Biochemist: How does a binder cover exposed aromatic rings while satisfying the charged side chains around them? That is the problem at this site on an MmcQ/YjbR family DNA-binding protein from Rhizobiaceae.

The target is: MRTEDLEKRALGLPGAVESAHFGKRDFRVGNRIFMSLPEAGRAVVKFTPDQQKLFLETEPGVCAAVPGGWGLKGWTSVYFADADEDIIGHVMDTAWRNVAPKTLIKTTAGD

The starting minibinder, 79 residues long, is: SEQDIREAIEEVIELVEQVIRAARQSPNERAFLQELIRQIRELVRLIRATDDEEEIMLYLMLVSLALRVLLERIRRANQ

This is the structural model for those sequences.
Amino acid sequence: MRTEDLEKRALGLPGAVESAHFGKRDFRVGNRIFMSLPEAGRAVVKFTPDQQKLFLETEPGVCAAVPGGWGLKGWTSVYFADADEDIIGHVMDTAWRNVAPKTLIKTTAGD
Amino acid sequence: SEQDIREAIEEVIELVEQVIRAARQSPNERAFLQELIRQIRELVRLIRATDDEEEIMLYLMLVSLALRVLLERIRRANQ
Repeated sequence: MRTEDLEKRALGLPGAVESAHFGKRDFRVGNRIFMSLPEAGRAVVKFTPDQQKLFLETEPGVCAAVPGGWGLKGWTSVYFADADEDIIGHVMDTAWRNVAPKTLIKTTAGD
Repeated sequence: SEQDIREAIEEVIELVEQVIRAARQSPNERAFLQELIRQIRELVRLIRATDDEEEIMLYLMLVSLALRVLLERIRRANQ
């Protein structure tokens, strides 16, 4: 999956916008970051510990815990270059839902 | 929380110390230390621009990642 495809998918999520930090790109909803791009081929998201455990067990070639105490708090690296687009879509949806405003989540669910 | 921020800062300090020690083993010491300083200056700028604890934690996590990458580059260059 190319970086351009990742960006298009991220910006396709309801309310998603692109911004930056450290001169690195990020993607936000409700002014809260759901995904950042700290380097080529690697995105970072924050999962709950239960979500992270599931992705690490089912997608160990795609998802890895960020080193140090960060991984224990749910921060997760996502290696998207050779990953299935459906897996990356699920990763993004999960991360987006973790920070999106609740009113926006209800609207997206067909309210 | 304040404790999470303290732990994050301690991790950053430990990584900075490791980068300094590794850089001193390199003929490119000055260049590596200049890059370290640039990373810390940007972190300070970003932290000073926000009162949001979640953004502060994000910036500390991201600088920790950047410092680990820098450390690995220095160690490979020293092999």

Structural biologist: All structures and binding outcomes here are computed, with no assay behind them. Initially, binder helices 2 and 3 surround target F22, while helices 1 and 3 meet target W70.

Biochemist: How would you characterise the impact of E7M, A8F, S64W and L65M on the bound state?

Structural biologist: It is predicted to be essentially unaltered, so the starting design stays. Both new rings lie against target W70, but its hydrogen bonds with binder S64 and E11 disappear, as does the salt bridge from binder E7 to target K73. Added packing may simply offset lost polar contacts.

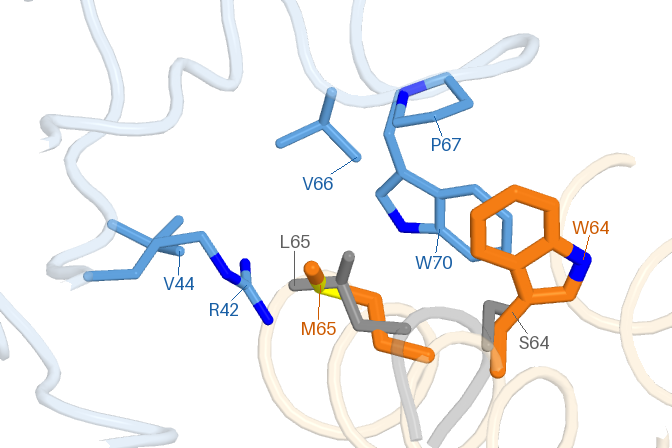
L65M and S64W near target R42, P67 and W70, with old side chains gray, new ones orange and target residues blue. Here and below, any dashes link polar atoms that lie close in one sampled model; the text goes by what most predictions agree on, which may be fewer bonds.

Biochemist: Do A8P and L46F weaken binding?

Structural biologist: No, predicted binding looks about the same, and neither is kept. Binder A8 originally touches target W70, and binder L46 touches target F22. Proline generally strains a helix, but this variant's placement is too uncertain to interpret.

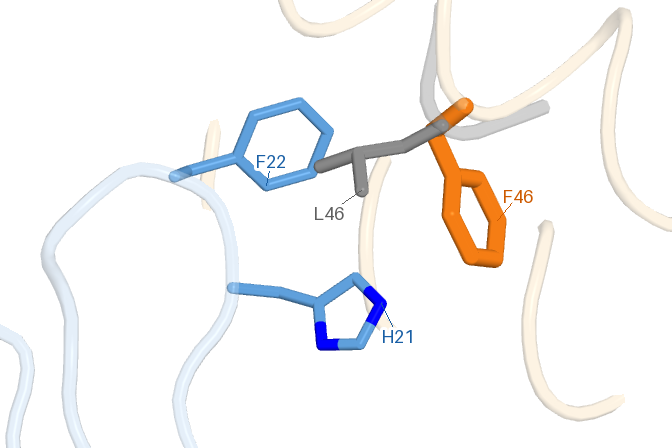
L46F beside target H21 and F22.

Biochemist: Do L46V, E55I and S64Q compromise binding relative to the starting design?

Structural biologist: No, the variant roughly matches it in the predictions, and is set aside. The changes shorten a side chain against target F22, remove a charge near target R28 and replace a hydrogen-bond partner of target W70. The new contacts cannot be assigned reliably.

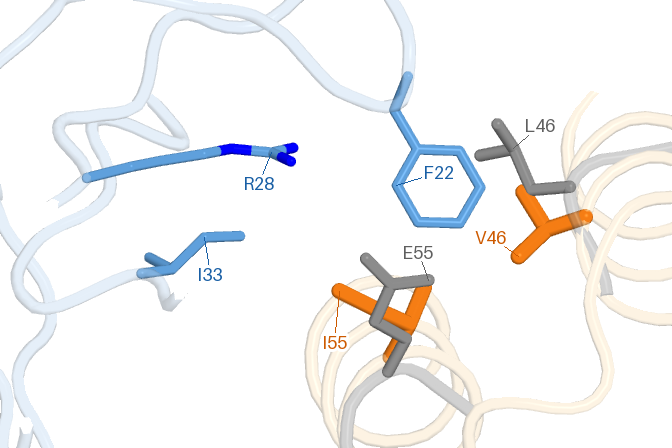
E55I and L46V, overlaid on the earlier design's pose, with target F22, R28 and I33.

Biochemist: What do R45A, M61L, V63A and S64F do to the bound state?

Structural biologist: They are predicted to stabilise it, making this the best design so far. On helix 3, L61 keeps target W70 and W75 while exchanging V44 for V66. Binder F64 rests against target W70 without serine's hydrogen bond, binder A63 still touches target F22, and binder position 45 has no lasting contact either way. A better nonpolar fit around the tryptophans is plausible, though no single change can take the credit.

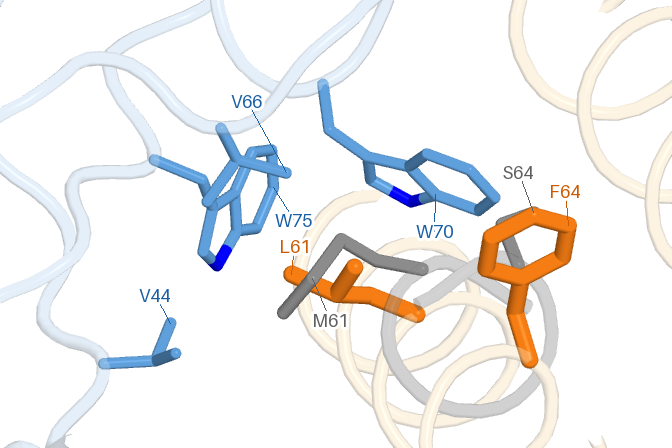
M61L and S64F with target V44, V66, W70 and W75.

Biochemist: Does adding R38V, L61F and L62I to that design weaken binding?

Structural biologist: Yes, it is predicted to, so they are dropped. Binder F61 gains target V44 but loses W75, and binder I62 trades target S36 for P38. Binder position 38 hardly participates. The rigid ring or branched isoleucine may fit less comfortably than the leucines they replace.

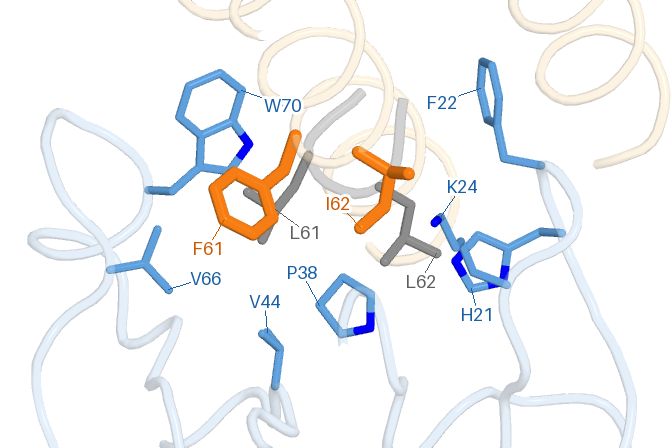
L61F and L62I among target F22, P38, V44 and W70.

Biochemist: Do E42R and L61Y compromise binding relative to the best design so far?

Structural biologist: No, computed binding is comparable, and neither is carried forward. Binder Y61 retains both target tryptophans and adds a hydrogen bond to target R42. On helix 2, the new arginine loses glutamate's hydrogen bond to the target F22 backbone. A gain and a loss may cancel.

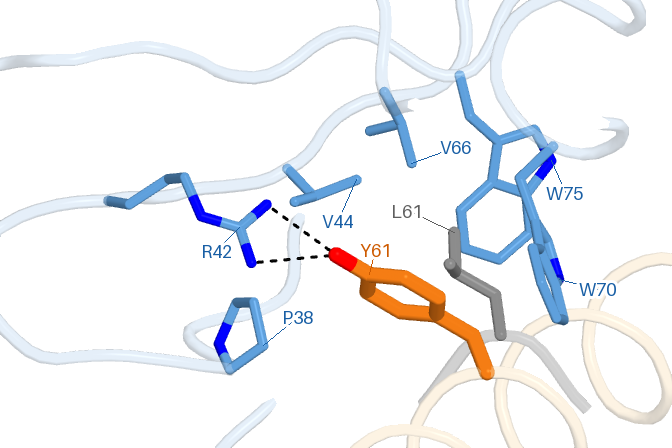
L61Y with target P38, R42, W70 and W75.

Biochemist: How do R38Y, E42F and L62K affect the bound state?

Structural biologist: The modelled complex is destabilised, so they are discarded. Binder K62 forms a salt bridge with target D26 and a hydrogen bond with target S36, but leaves target F22. Binder F42 lacks the backbone hydrogen bond, binder Y38 finds no steady partner, and the binder shifts. The new polar contacts apparently cannot make up for disturbing the cluster around target F22.

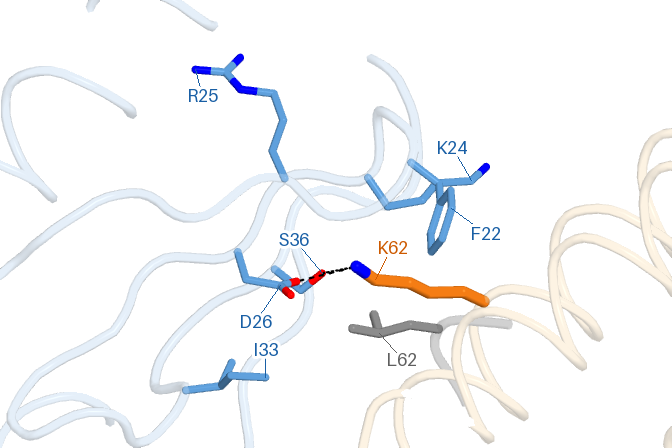
L62K near target F22, K24, D26 and S36.

Biochemist: Do D52N, L61Q and L62V weaken binding?

Structural biologist: Yes, according to the prediction, and they are not retained. Binder loop residue D52 loses the charge that pairs with target R32, a polar amide replaces the leucine against the target tryptophans, and binder position 62 shrinks. Any of these could cost something, but the resulting geometry is uncertain.

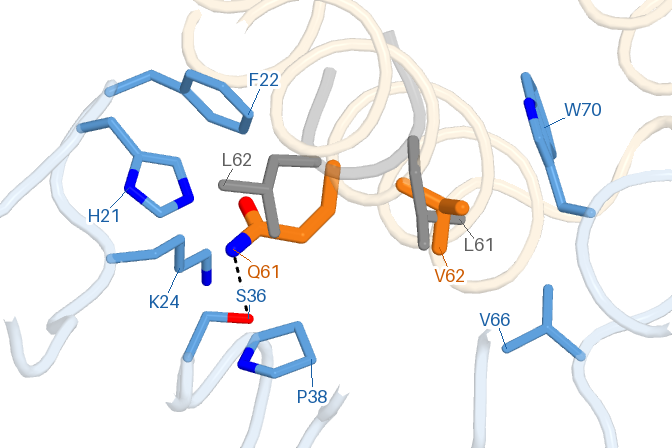
L61Q and L62V with target F22, S36, V66 and W70.

Biochemist: Is binding compromised by A8W, E54Y, F64M and L65Y?

Structural biologist: Yes, predicted binding falls below the best design so far, which stands. Tyrosine cannot reproduce the salt bridge from binder E54 to target K46, and larger side chains replace those touching target W70 from position 8 and target P38 from position 65. Binder F64 also loses its ring. Crowding is possible, but there is no dependable structure to show it.

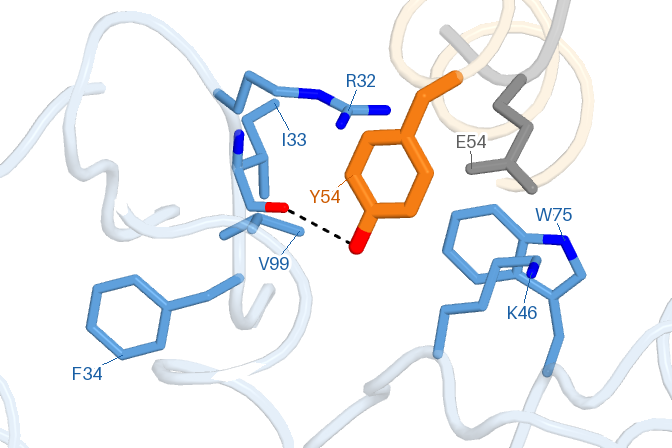
E54Y near target R32, K46 and W75.

Biochemist: What is the impact of D4W and E42S on the bound state?

Structural biologist: It is predicted to be less stable, so neither is kept. On helix 1, W4 touches target G69, L72 and K73 but gives up aspartate's salt bridge to that lysine. Binder S42 still touches target F22, without the backbone hydrogen bond or contact with target H21. Extra nonpolar surface seems a poor exchange for these interactions.

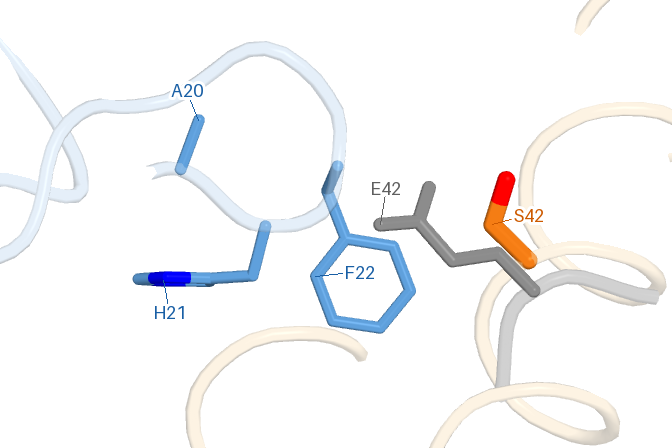
E42S beside target A20, H21 and F22.

Biochemist: Do D4W, E42L, D52E and E54Q weaken binding?

Structural biologist: Yes, the predicted loss is large, and the variant is dropped. It removes three binder carboxylates that engage target K73, the F22 backbone and K46, and lengthens the one paired with target R32. Losing several polar anchors together could explain this, although the binder cannot be placed with confidence.

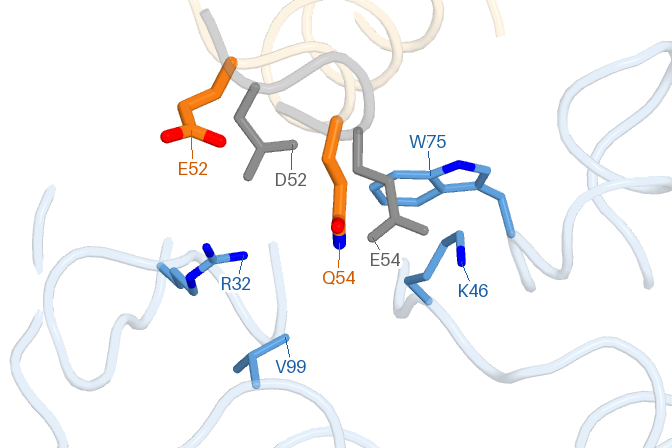
E54Q and D52E with target R32, K46 and W75.

Biochemist: Do Y59I, L62M and R68Q compromise binding relative to the best design so far?

Structural biologist: No, they are a predicted improvement, and all three are carried forward. Binder M62 keeps target F22 and S36 and also reaches K24, D26 and I33, perhaps because its unbranched chain can follow the surface. Binder Q68 removes a positive charge near target R42, probably easing repulsion. Binder I59 gives up tyrosine's contacts with target H21 and R28. Their separate contributions are unresolved.

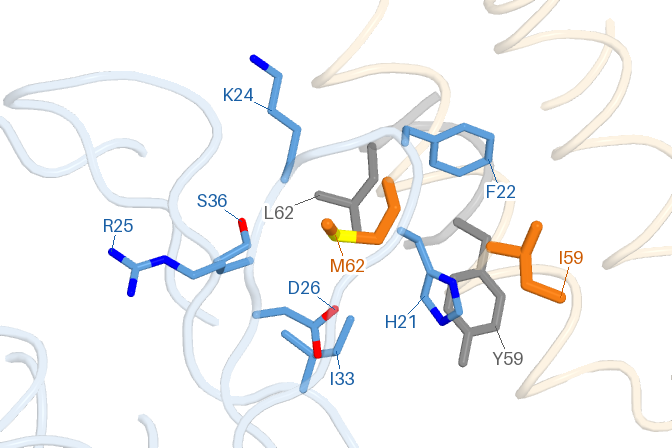
L62M and Y59I among target F22, K24, D26, I33 and S36.

Biochemist: How would you characterise the bound state after L58D and A63I?

Structural biologist: It is predicted to be greatly stabilised, giving a new best design so far. Binder L58 lies against target I33 and W75; aspartate keeps the I33 contact, hydrogen-bonds to its backbone and forms a salt bridge with target R32. Those partners may repay the cost of stripping water from a carboxylate. Binder I63 offers target F22 a larger nonpolar side chain than alanine does, so both changes could contribute.

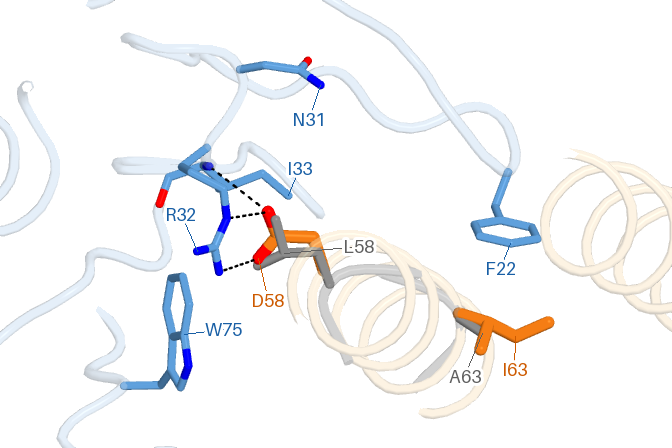
L58D and A63I with target F22, R32, I33 and W75.

Biochemist: Is binding weakened by D58Y, L61M, I63A and F64S?

Structural biologist: Yes, severely in the prediction, so none is kept. The variant removes the carboxylate facing target R32 and the ring against target V66 and W70, shrinks a partner of target F22 and replaces the leucine at the tryptophans. Several supports probably fail together, though the new arrangement is unclear.

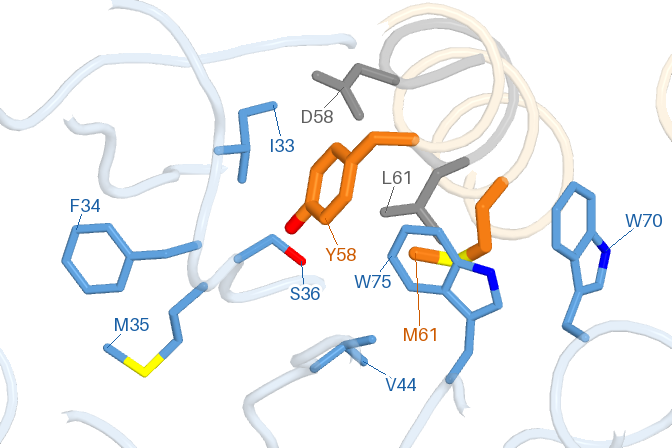
D58Y and L61M near target I33, V44, W70 and W75.

Biochemist: Do L60I, I63V and E72Q compromise binding?

Structural biologist: No, predicted binding about matches the best design so far, which stays. Binder I60 and V63 maintain contact with target W70 and F22 respectively, suggesting tolerance for similar aliphatic shapes. Binder Q72 removes a negative charge near target E39, with no evident net benefit in this combination.

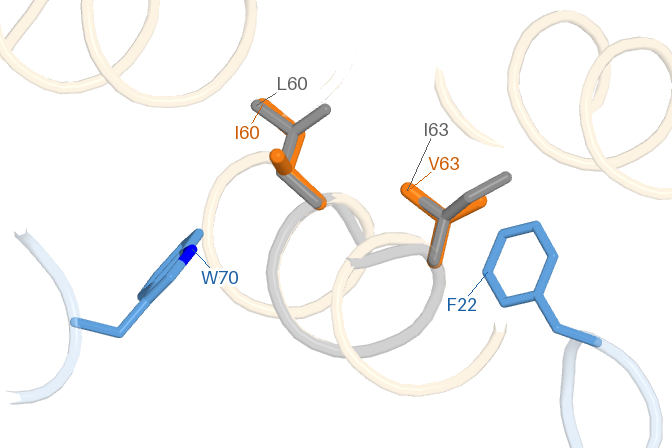
L60I and I63V beside target F22 and W70.

Biochemist: What do A66Q and V69L do to the bound state?

Structural biologist: They are predicted to destabilise it greatly, and are rejected. Binder Q66 keeps target K24 and adds a hydrogen bond to the target P38 backbone, while binder L69 retains target P38 and E39. Binder M62, however, loses target K24 and D26. The added bulk may displace it, but the contacts do not fully explain so large a loss.

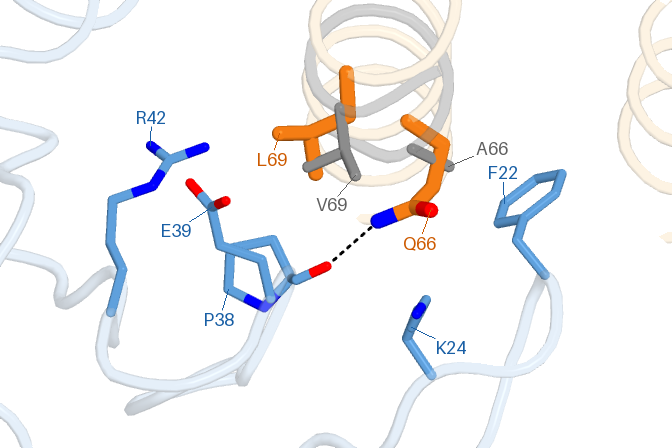
V69L and A66Q near target K24, P38 and E39.

Biochemist: Which design comes out best overall?

Structural biologist: The one carrying R45A, L58D, Y59I, M61L, L62M, V63I, S64F and R68Q relative to the start. Its predicted binding is far better, and its interface is modelled with confidence.

Its sequence is: SEQDIREAIEEVIELVEQVIRAARQSPNERAFLQELIRQIRELVALIRATDDEEEIMDILLMIFLALQVLLERIRRANQ

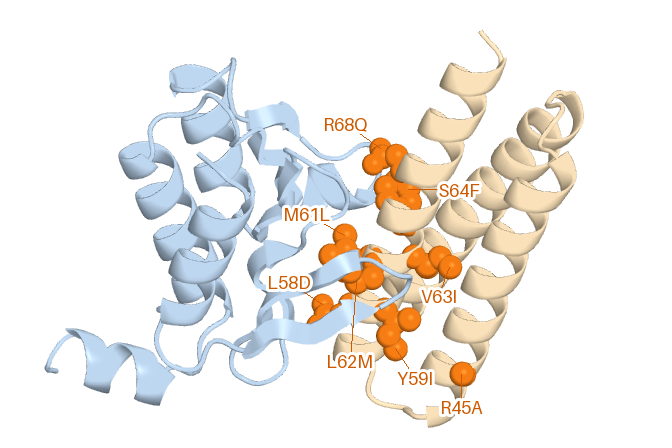
The whole final complex, with the target pale blue, the binder pale orange and side chains that differ from the start as orange spheres.

Biochemist: So what does this target want from a binder?

Structural biologist: The predictions favor a largely nonpolar helix 3 spanning two aromatic patches. Binder M57, L60, L61 and F64 cover target W70, helped by binder A8, with binder L61 also reaching target W75. Binder L43, L46, I59, M62 and I63 surround target F22. Flexible methionine suits binder position 62, and valine appears acceptable at 63.

They also favor carboxylates with specific partners: binder D58 at target R32 and the I33 backbone, binder E54 at target R32, binder E42 at the target F22 backbone, and binder D4 at target K73. Neutral glutamine at binder position 68 can hydrogen-bond to target R42.

They disfavor stripping out those carboxylates, placing glutamine at binder position 61 or lysine at 62, and enlarging 66 and 69 together. Because every variant combines changes, these preferences for individual positions remain inferences.